Variants of a nanobody against HisIE

A helix-borne tyrosine, with a flat aromatic ring and a polar tip, was the most distinctive residue of the site considered here on the histidine biosynthesis bifunctional protein HisIE. The site also included leucines, basic residues and a cluster of acidic side chains. All structures were computed, and every statement about binding is a prediction drawn from a modeled interface rather than a measurement.

The target sequence was: MDDSEIAYDERGLVPCVIQDWRSGEVLTLAYMNAQSLAATRRTGELHLWSRSRSELWRKGATSGNTQAVRAIRADCDGDSLLALVEPAGPACHTGERTCFYRGEIEPPAPHEALPALERTIAARARTAAAGSYTAQLLADPRLAGEKVREEAEEVTRAAREETDERVAEEAADVLYHLAVLLRGRGLALADAAEVLSGRRRGEGVVSEPRTDEDSLGHHD

The starting nanobody sequence was: EVQLVESGGGLVQPGRSLTLSCAASGFSVSYNAVGWYRQAPGKQRELVAAIIGTNIQYADSVKGRFTISRDNAKNSIYLQMNSLRPEDTALYYCAKLGPPYNDDFFPSSAKYWGQGTQVTVSS

This is the structural model for those sequences.
Amino acid sequence: MDDSEIAYDERGLVPCVIQDWRSGEVLTLAYMNAQSLAATRRTGELHLWSRSRSELWRKGATSGNTQAVRAIRADCDGDSLLALVEPAGPACHTGERTCFYRGEIEPPAPHEALPALERTIAARARTAAAGSYTAQLLADPRLAGEKVREEAEEVTRAAREETDERVAEEAADVLYHLAVLLRGRGLALADAAEVLSGRRRGEGVVSEPRTDEDSLGHHD
Amino acid sequence: EVQLVESGGGLVQPGRSLTLSCAASGFSVSYNAVGWYRQAPGKQRELVAAIIGTNIQYADSVKGRFTISRDNAKNSIYLQMNSLRPEDTALYYCAKLGPPYNDDFFPSSAKYWGQGTQVTVSS
Repeated sequence: MDDSEIAYDERGLVPCVIQDWRSGEVLTLAYMNAQSLAATRRTGELHLWSRSRSELWRKGATSGNTQAVRAIRADCDGDSLLALVEPAGPACHTGERTCFYRGEIEPPAPHEALPALERTIAARARTAAAGSYTAQLLADPRLAGEKVREEAEEVTRAAREETDERVAEEAADVLYHLAVLLRGRGLALADAAEVLSGRRRGEGVVSEPRTDEDSLGHHD
Repeated sequence: EVQLVESGGGLVQPGRSLTLSCAASGFSVSYNAVGWYRQAPGKQRELVAAIIGTNIQYADSVKGRFTISRDNAKNSIYLQMNSLRPEDTALYYCAKLGPPYNDDFFPSSAKYWGQGTQVTVSS
């Protein structure tokens, strides 16, 4: 993106939507100017402009909840930005996951379900919550695998014989058990999504056909 | 095919005990959330007790009086009902529940139901 395409307002500011690179959750909205954008590009860490203090501000400088920038996009008119980030912790100064936790939060949007589920799974892995079903699955990878297969079979039966609602329920159970299985290996659903993203861009490049393993790095 | 067959209902006097049984087929009670629900005439179906792994949950109205258990070898679930009261009169259902994304077993989480067994507590 050419920075000359950014339409700063009369105070030299542009609003920036900050979104989680992996989950797609909208974290907050803040402001940037040319200085904060330059600092962001130079460091790879999100820098903002504090309107109240009239100063450059590196997100998370005090709290440690920094935000590594993966991409910056401009809207069609160049008068707003989208920063895709990997947050080190809560995005809101109040300690919340996002700054958008007030107003009409019920019912939650469907796109919020999988990130929230994975945070719950991670929390149960950390606390080793005795007696929780998730903790039992995390301690027994063979059981987790058996449950993924069982729920997948139930989805296929429901697709042939049951209602749309029942199909969706069984699919949700597959997603849950798969998320737990992946967590047992230190992986998340976003890791599978990254594989899918690579397939859409195509694997090989330009001139020579490549077999899969020579073009992929070692992941361990 | 998932099936749940309840038995053991009947007419009993207040203060007495009754044991309900549920024979499950098509899934393992060892590795699934299962529970007992009840529906009194003119009321909505409500949770009585649920079990998964080592976690057990009871409705407040039955806590201390009812006990859920399972027998993995027989693939069966039981509800021991002690100190029965007229307000325990209901049709009792065995249910297979979805996995507990949290520790709550609400009625809307049941995937499959049995046909029910009637419990009537009357002097």

Residues are numbered sequentially along each chain, without an antibody numbering scheme. In the starting model, binder I52 in CDR2 and binder P99 and P100 in CDR3 gathered around that tyrosine, target Y133. CDR1 met target L143 and K147, while binder K96 and K111 formed salt bridges with the acidic cluster. Each step made one change to the current lead, the best design up to that point, and was judged against it.

The first step changed I to V at position 52, which was predicted to be inconsequential for binding. Both side chains rested against target Y133, so the extra carbon of isoleucine appeared to add little. The current lead kept I52.

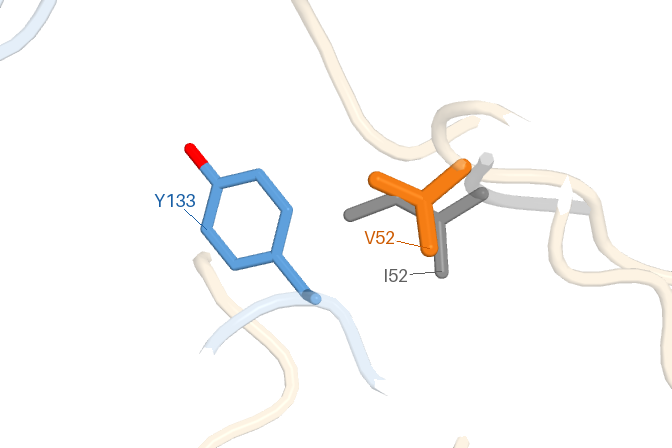
The change from I to V at binder position 52 is shown beside target Y133, with the old side chain gray, the new one orange and the target blue. Dashes in these pictures mark polar contacts in a single prediction; the description keeps to bonds found in a majority of the models.

The second step, P to L at position 99, would by prediction make binding weaker. The proline had nestled among target Y133, D173, Y176 and H177, whereas the leucine variant could not be placed reliably on the target. Proline is compact and restricts the backbone, and either property may have mattered. P99 stayed.

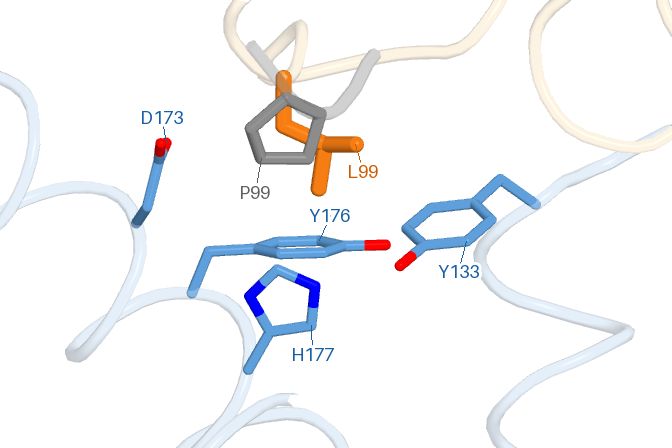
The change from P to L at binder position 99 is shown with target Y133, D173, Y176 and H177.

After the third step, P to Y at position 100, predicted binding was worse than that of the current lead. P100 had lain against target Y133, and with tyrosine the model reached no trustworthy arrangement. The larger ring may have fitted poorly, or the loop may have needed consecutive prolines to hold its shape. The change was dropped.

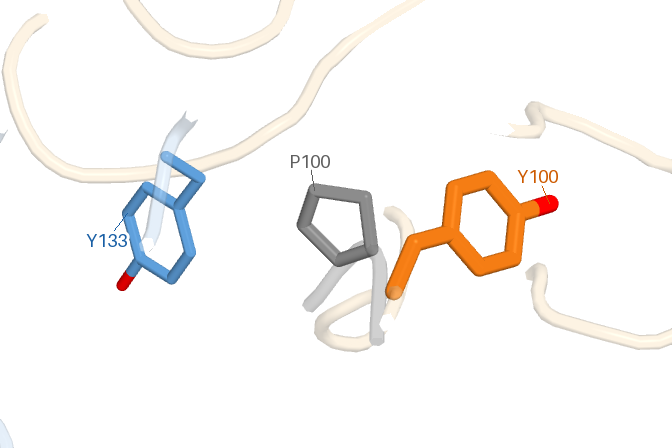
The change from P to Y at binder position 100 is shown with target Y133.

The fourth step introduced P to S at position 99, and the result was a decline in computed binding. The proline's contacts with target Y133, D173, Y176 and H177 again gave way to an uncertain placement. Since serine is small, excess bulk alone could not account for both results at this position. The proline was retained.

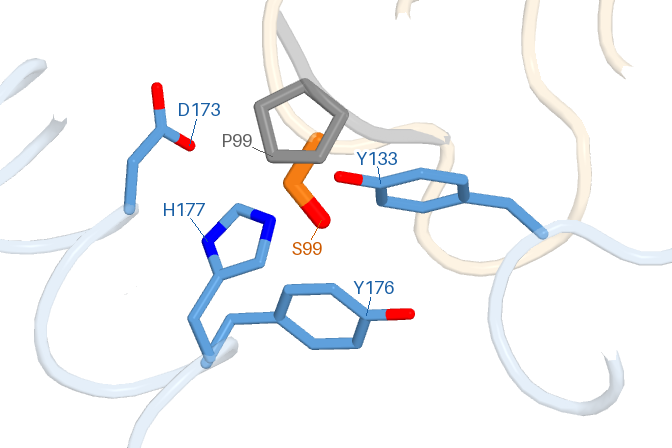
The change from P to S at binder position 99 is shown among target Y133, D173, Y176 and H177.

The fifth step, G to R at position 53, had little consequence for modeled binding. This CDR2 glycine had only grazed target Q136, while arginine reached over to target L143. The added contact brought no evident advantage, and the current lead kept G53.

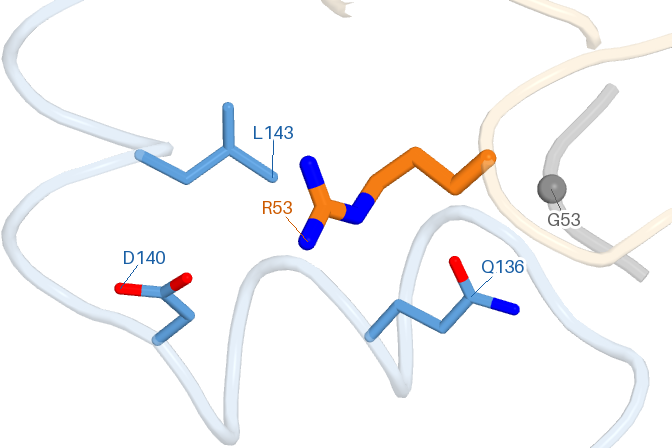
The change from G to R at binder position 53 is shown with target Q136, D140 and L143.

The sixth step changed P to D at position 99 and was expected to weaken binding. The variant had no dependable modeled position. Aspartate would bring a negative charge to where proline had touched target D173 and the nearby rings, but uncharged leucine and serine had also fared worse. Loss of the proline's shape and rigidity was therefore the simpler inference, and P99 remained.

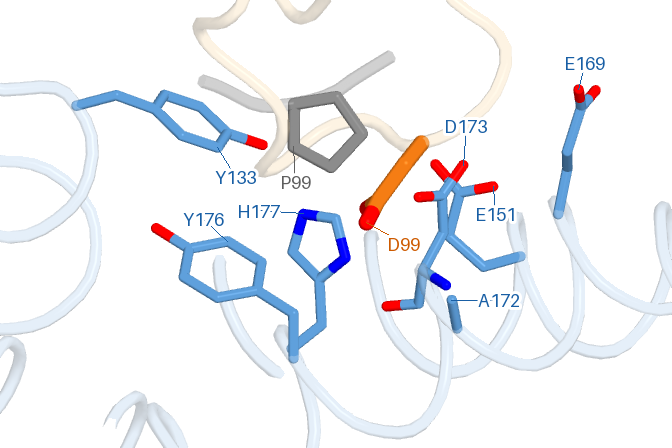
The variant with P to D at binder position 99 is laid onto the earlier design's pose, with target residues including Y133, D173, Y176 and H177.

After the seventh step, Y to T at position 31, predicted binding was better than that of the current lead. The CDR1 tyrosine had leaned on target L143. Threonine preserved that contact and added a hydrogen bond from its backbone to target K147, perhaps because the smaller side chain let the loop settle more favorably. T31 was carried forward.

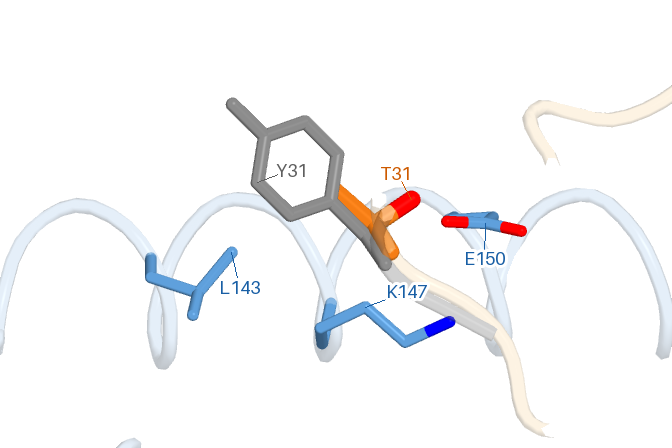
The change from Y to T at binder position 31 is shown with target L143, K147 and E150.

The eighth step introduced G to K at position 53 and gave an improvement in computed binding. Where glycine had scarcely reached target Q136, lysine lay along both Q136 and Y133. The hydrocarbon stem of lysine can cover neighboring surfaces while its charge stays in water, although this comparison did not establish that as the cause. K53 joined the current lead.

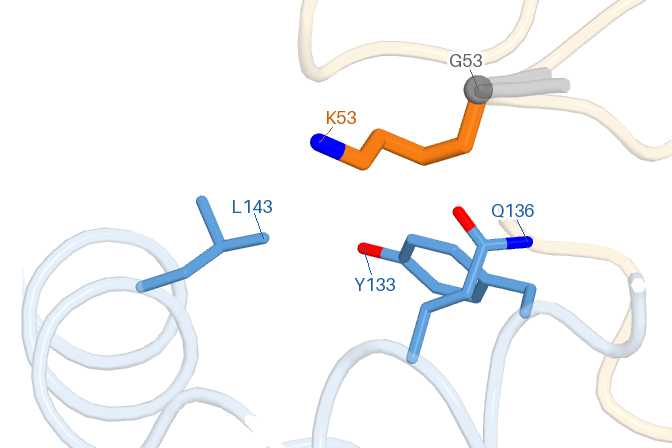
The change from G to K at binder position 53 is shown with target Y133, Q136 and L143.

The ninth step, K to S at position 53, was predicted to be roughly neutral for binding. Serine gave up the contact with target Y133 and only brushed Q136, yet it ranked alongside lysine. The contacts thus did not explain the pattern across glycine, arginine, lysine and serine. The current lead retained K53.

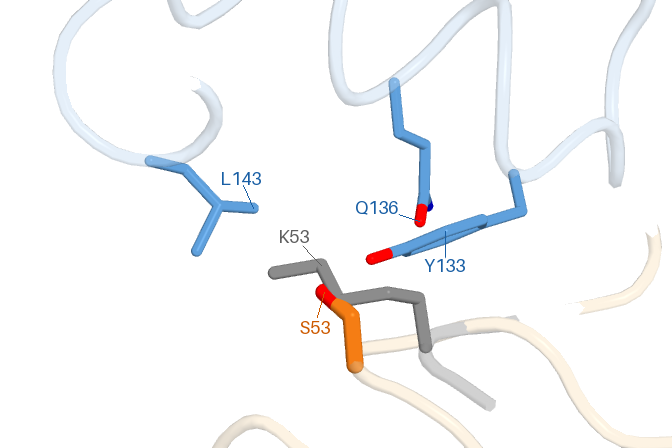
The change from K to S at binder position 53 is shown with target Y133, Q136 and L143.

The tenth step, Y to I at position 101, would by prediction make binding stronger. In the current lead this CDR3 tyrosine sat against target L117 and Y176, and isoleucine met the same residues. Elsewhere, binder N55 gained close contact with target G131, binder Y112 did so with target R166, and binder D103 formed a hydrogen bond to the backbone of target Y133. Binder K111 lost its snug fit against target E170 but kept the salt bridge. A smaller nonpolar side chain may have suited the hydrophobic patch while letting the surrounding interface adjust. I101 was adopted.

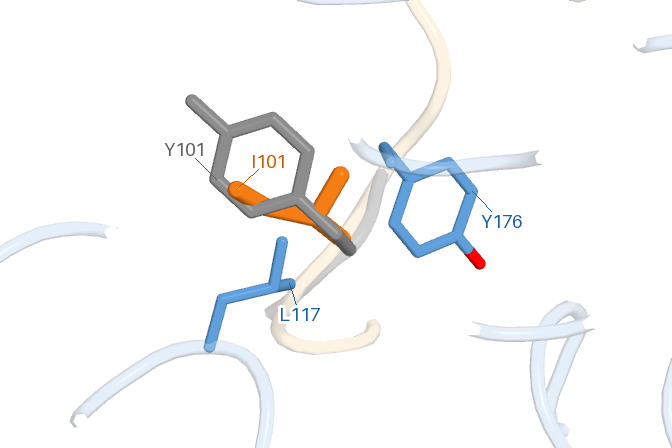
The change from Y to I at binder position 101 is shown with target L117 and Y176.

After the eleventh step, N to L at position 55, modeled binding surpassed that of the current lead. The CDR2 asparagine had touched target G131, a loop residue, and made a hydrogen bond to its backbone. Leucine kept the contact without the bond. Polar groups must shed water to pair with each other, so that bond may have been worth less than a nonpolar covering of the glycine. L55 was carried forward.

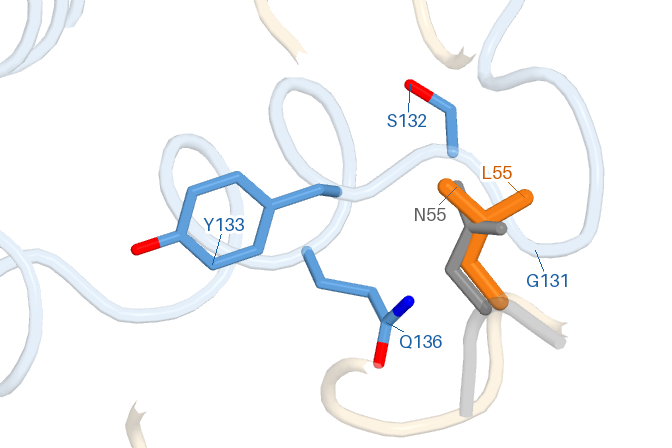
The change from N to L at binder position 55 is shown with target G131, S132, Y133 and Q136.

The twelfth step introduced I to V at position 52 into this newer background and produced no real shift in predicted binding. Either residue still contacted target Y133, suggesting that the ring accepted both branched aliphatic partners even after the nearby CDR2 changes. I52 stayed.

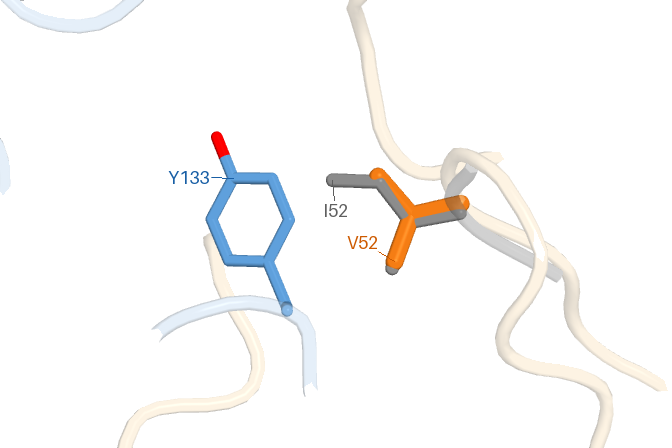
The change from I to V at binder position 52 is shown with target Y133.

The thirteenth step, P to L at position 107, was inconsequential for computed binding. Neither residue made lasting contact with the target, although binder N102 exchanged a hydrogen bond to target R124 for one to T120. Unlike P99 and P100, this CDR3 proline lay outside the contact surface, which probably explained its tolerance. The current lead kept P107.

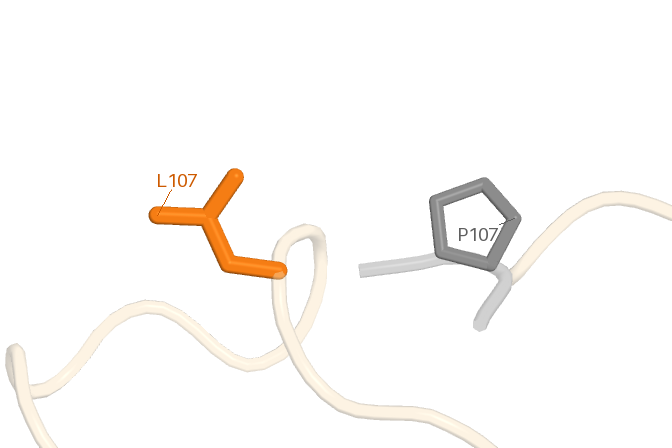
The change from P to L at binder position 107 is shown with the old binder laid onto the new pose and no target residue near enough to draw.

The fourteenth step changed K to R at position 111 and was expected to leave binding about the same. The CDR3 lysine had formed salt bridges with target E151, E154, E170 and D173. Arginine kept those to E170 and D173, lost the others, and both touched and paired with target E169, while coming near the positive charge of target R166. These gains and losses plausibly canceled, and K111 remained.

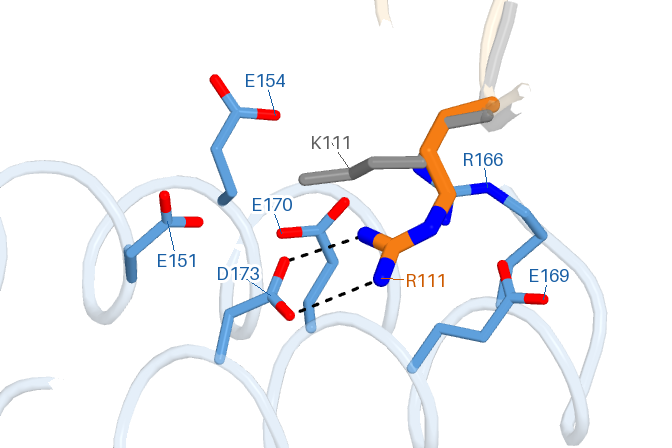
The change from K to R at binder position 111 is shown with target E151, E154, R166, E169, E170 and D173.

The best design of the series combined Y to T at position 31, G to K at position 53, N to L at position 55 and Y to I at position 101. It ranked far above the start in predicted binding, and its interface was modeled with confidence.

Its sequence was: EVQLVESGGGLVQPGRSLTLSCAASGFSVSTNAVGWYRQAPGKQRELVAAIIKTLIQYADSVKGRFTISRDNAKNSIYLQMNSLRPEDTALYYCAKLGPPINDDFFPSSAKYWGQGTQVTVSS

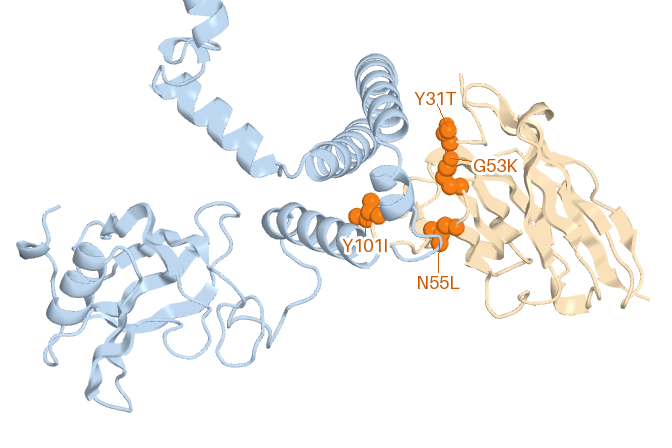
The whole final complex is shown with the target pale blue, the binder pale orange and the side chains that differ from the start as orange spheres.

For this target, the predictions favored a binder that surrounded target Y133 with prolines at positions 99 and 100 and with isoleucine or valine at position 52. Around that core they preferred isoleucine at binder position 101 against target L117 and Y176, leucine at 55 over target G131, and threonine at 31 beside target L143 and K147. Binder position 53 did better with lysine than with glycine, though serine served about as well as lysine. At binder position 111, either lysine or arginine suited the acidic cluster.

Polar contacts from binder N32, T54, K96, N102, D103 and Y112 completed the final model, but those positions were never varied, so their individual worth was unknown. What the predictions argued against was replacing the prolines at the core, whether with a hydrophobic, small polar or acidic residue at position 99 or with a bulky tyrosine at position 100.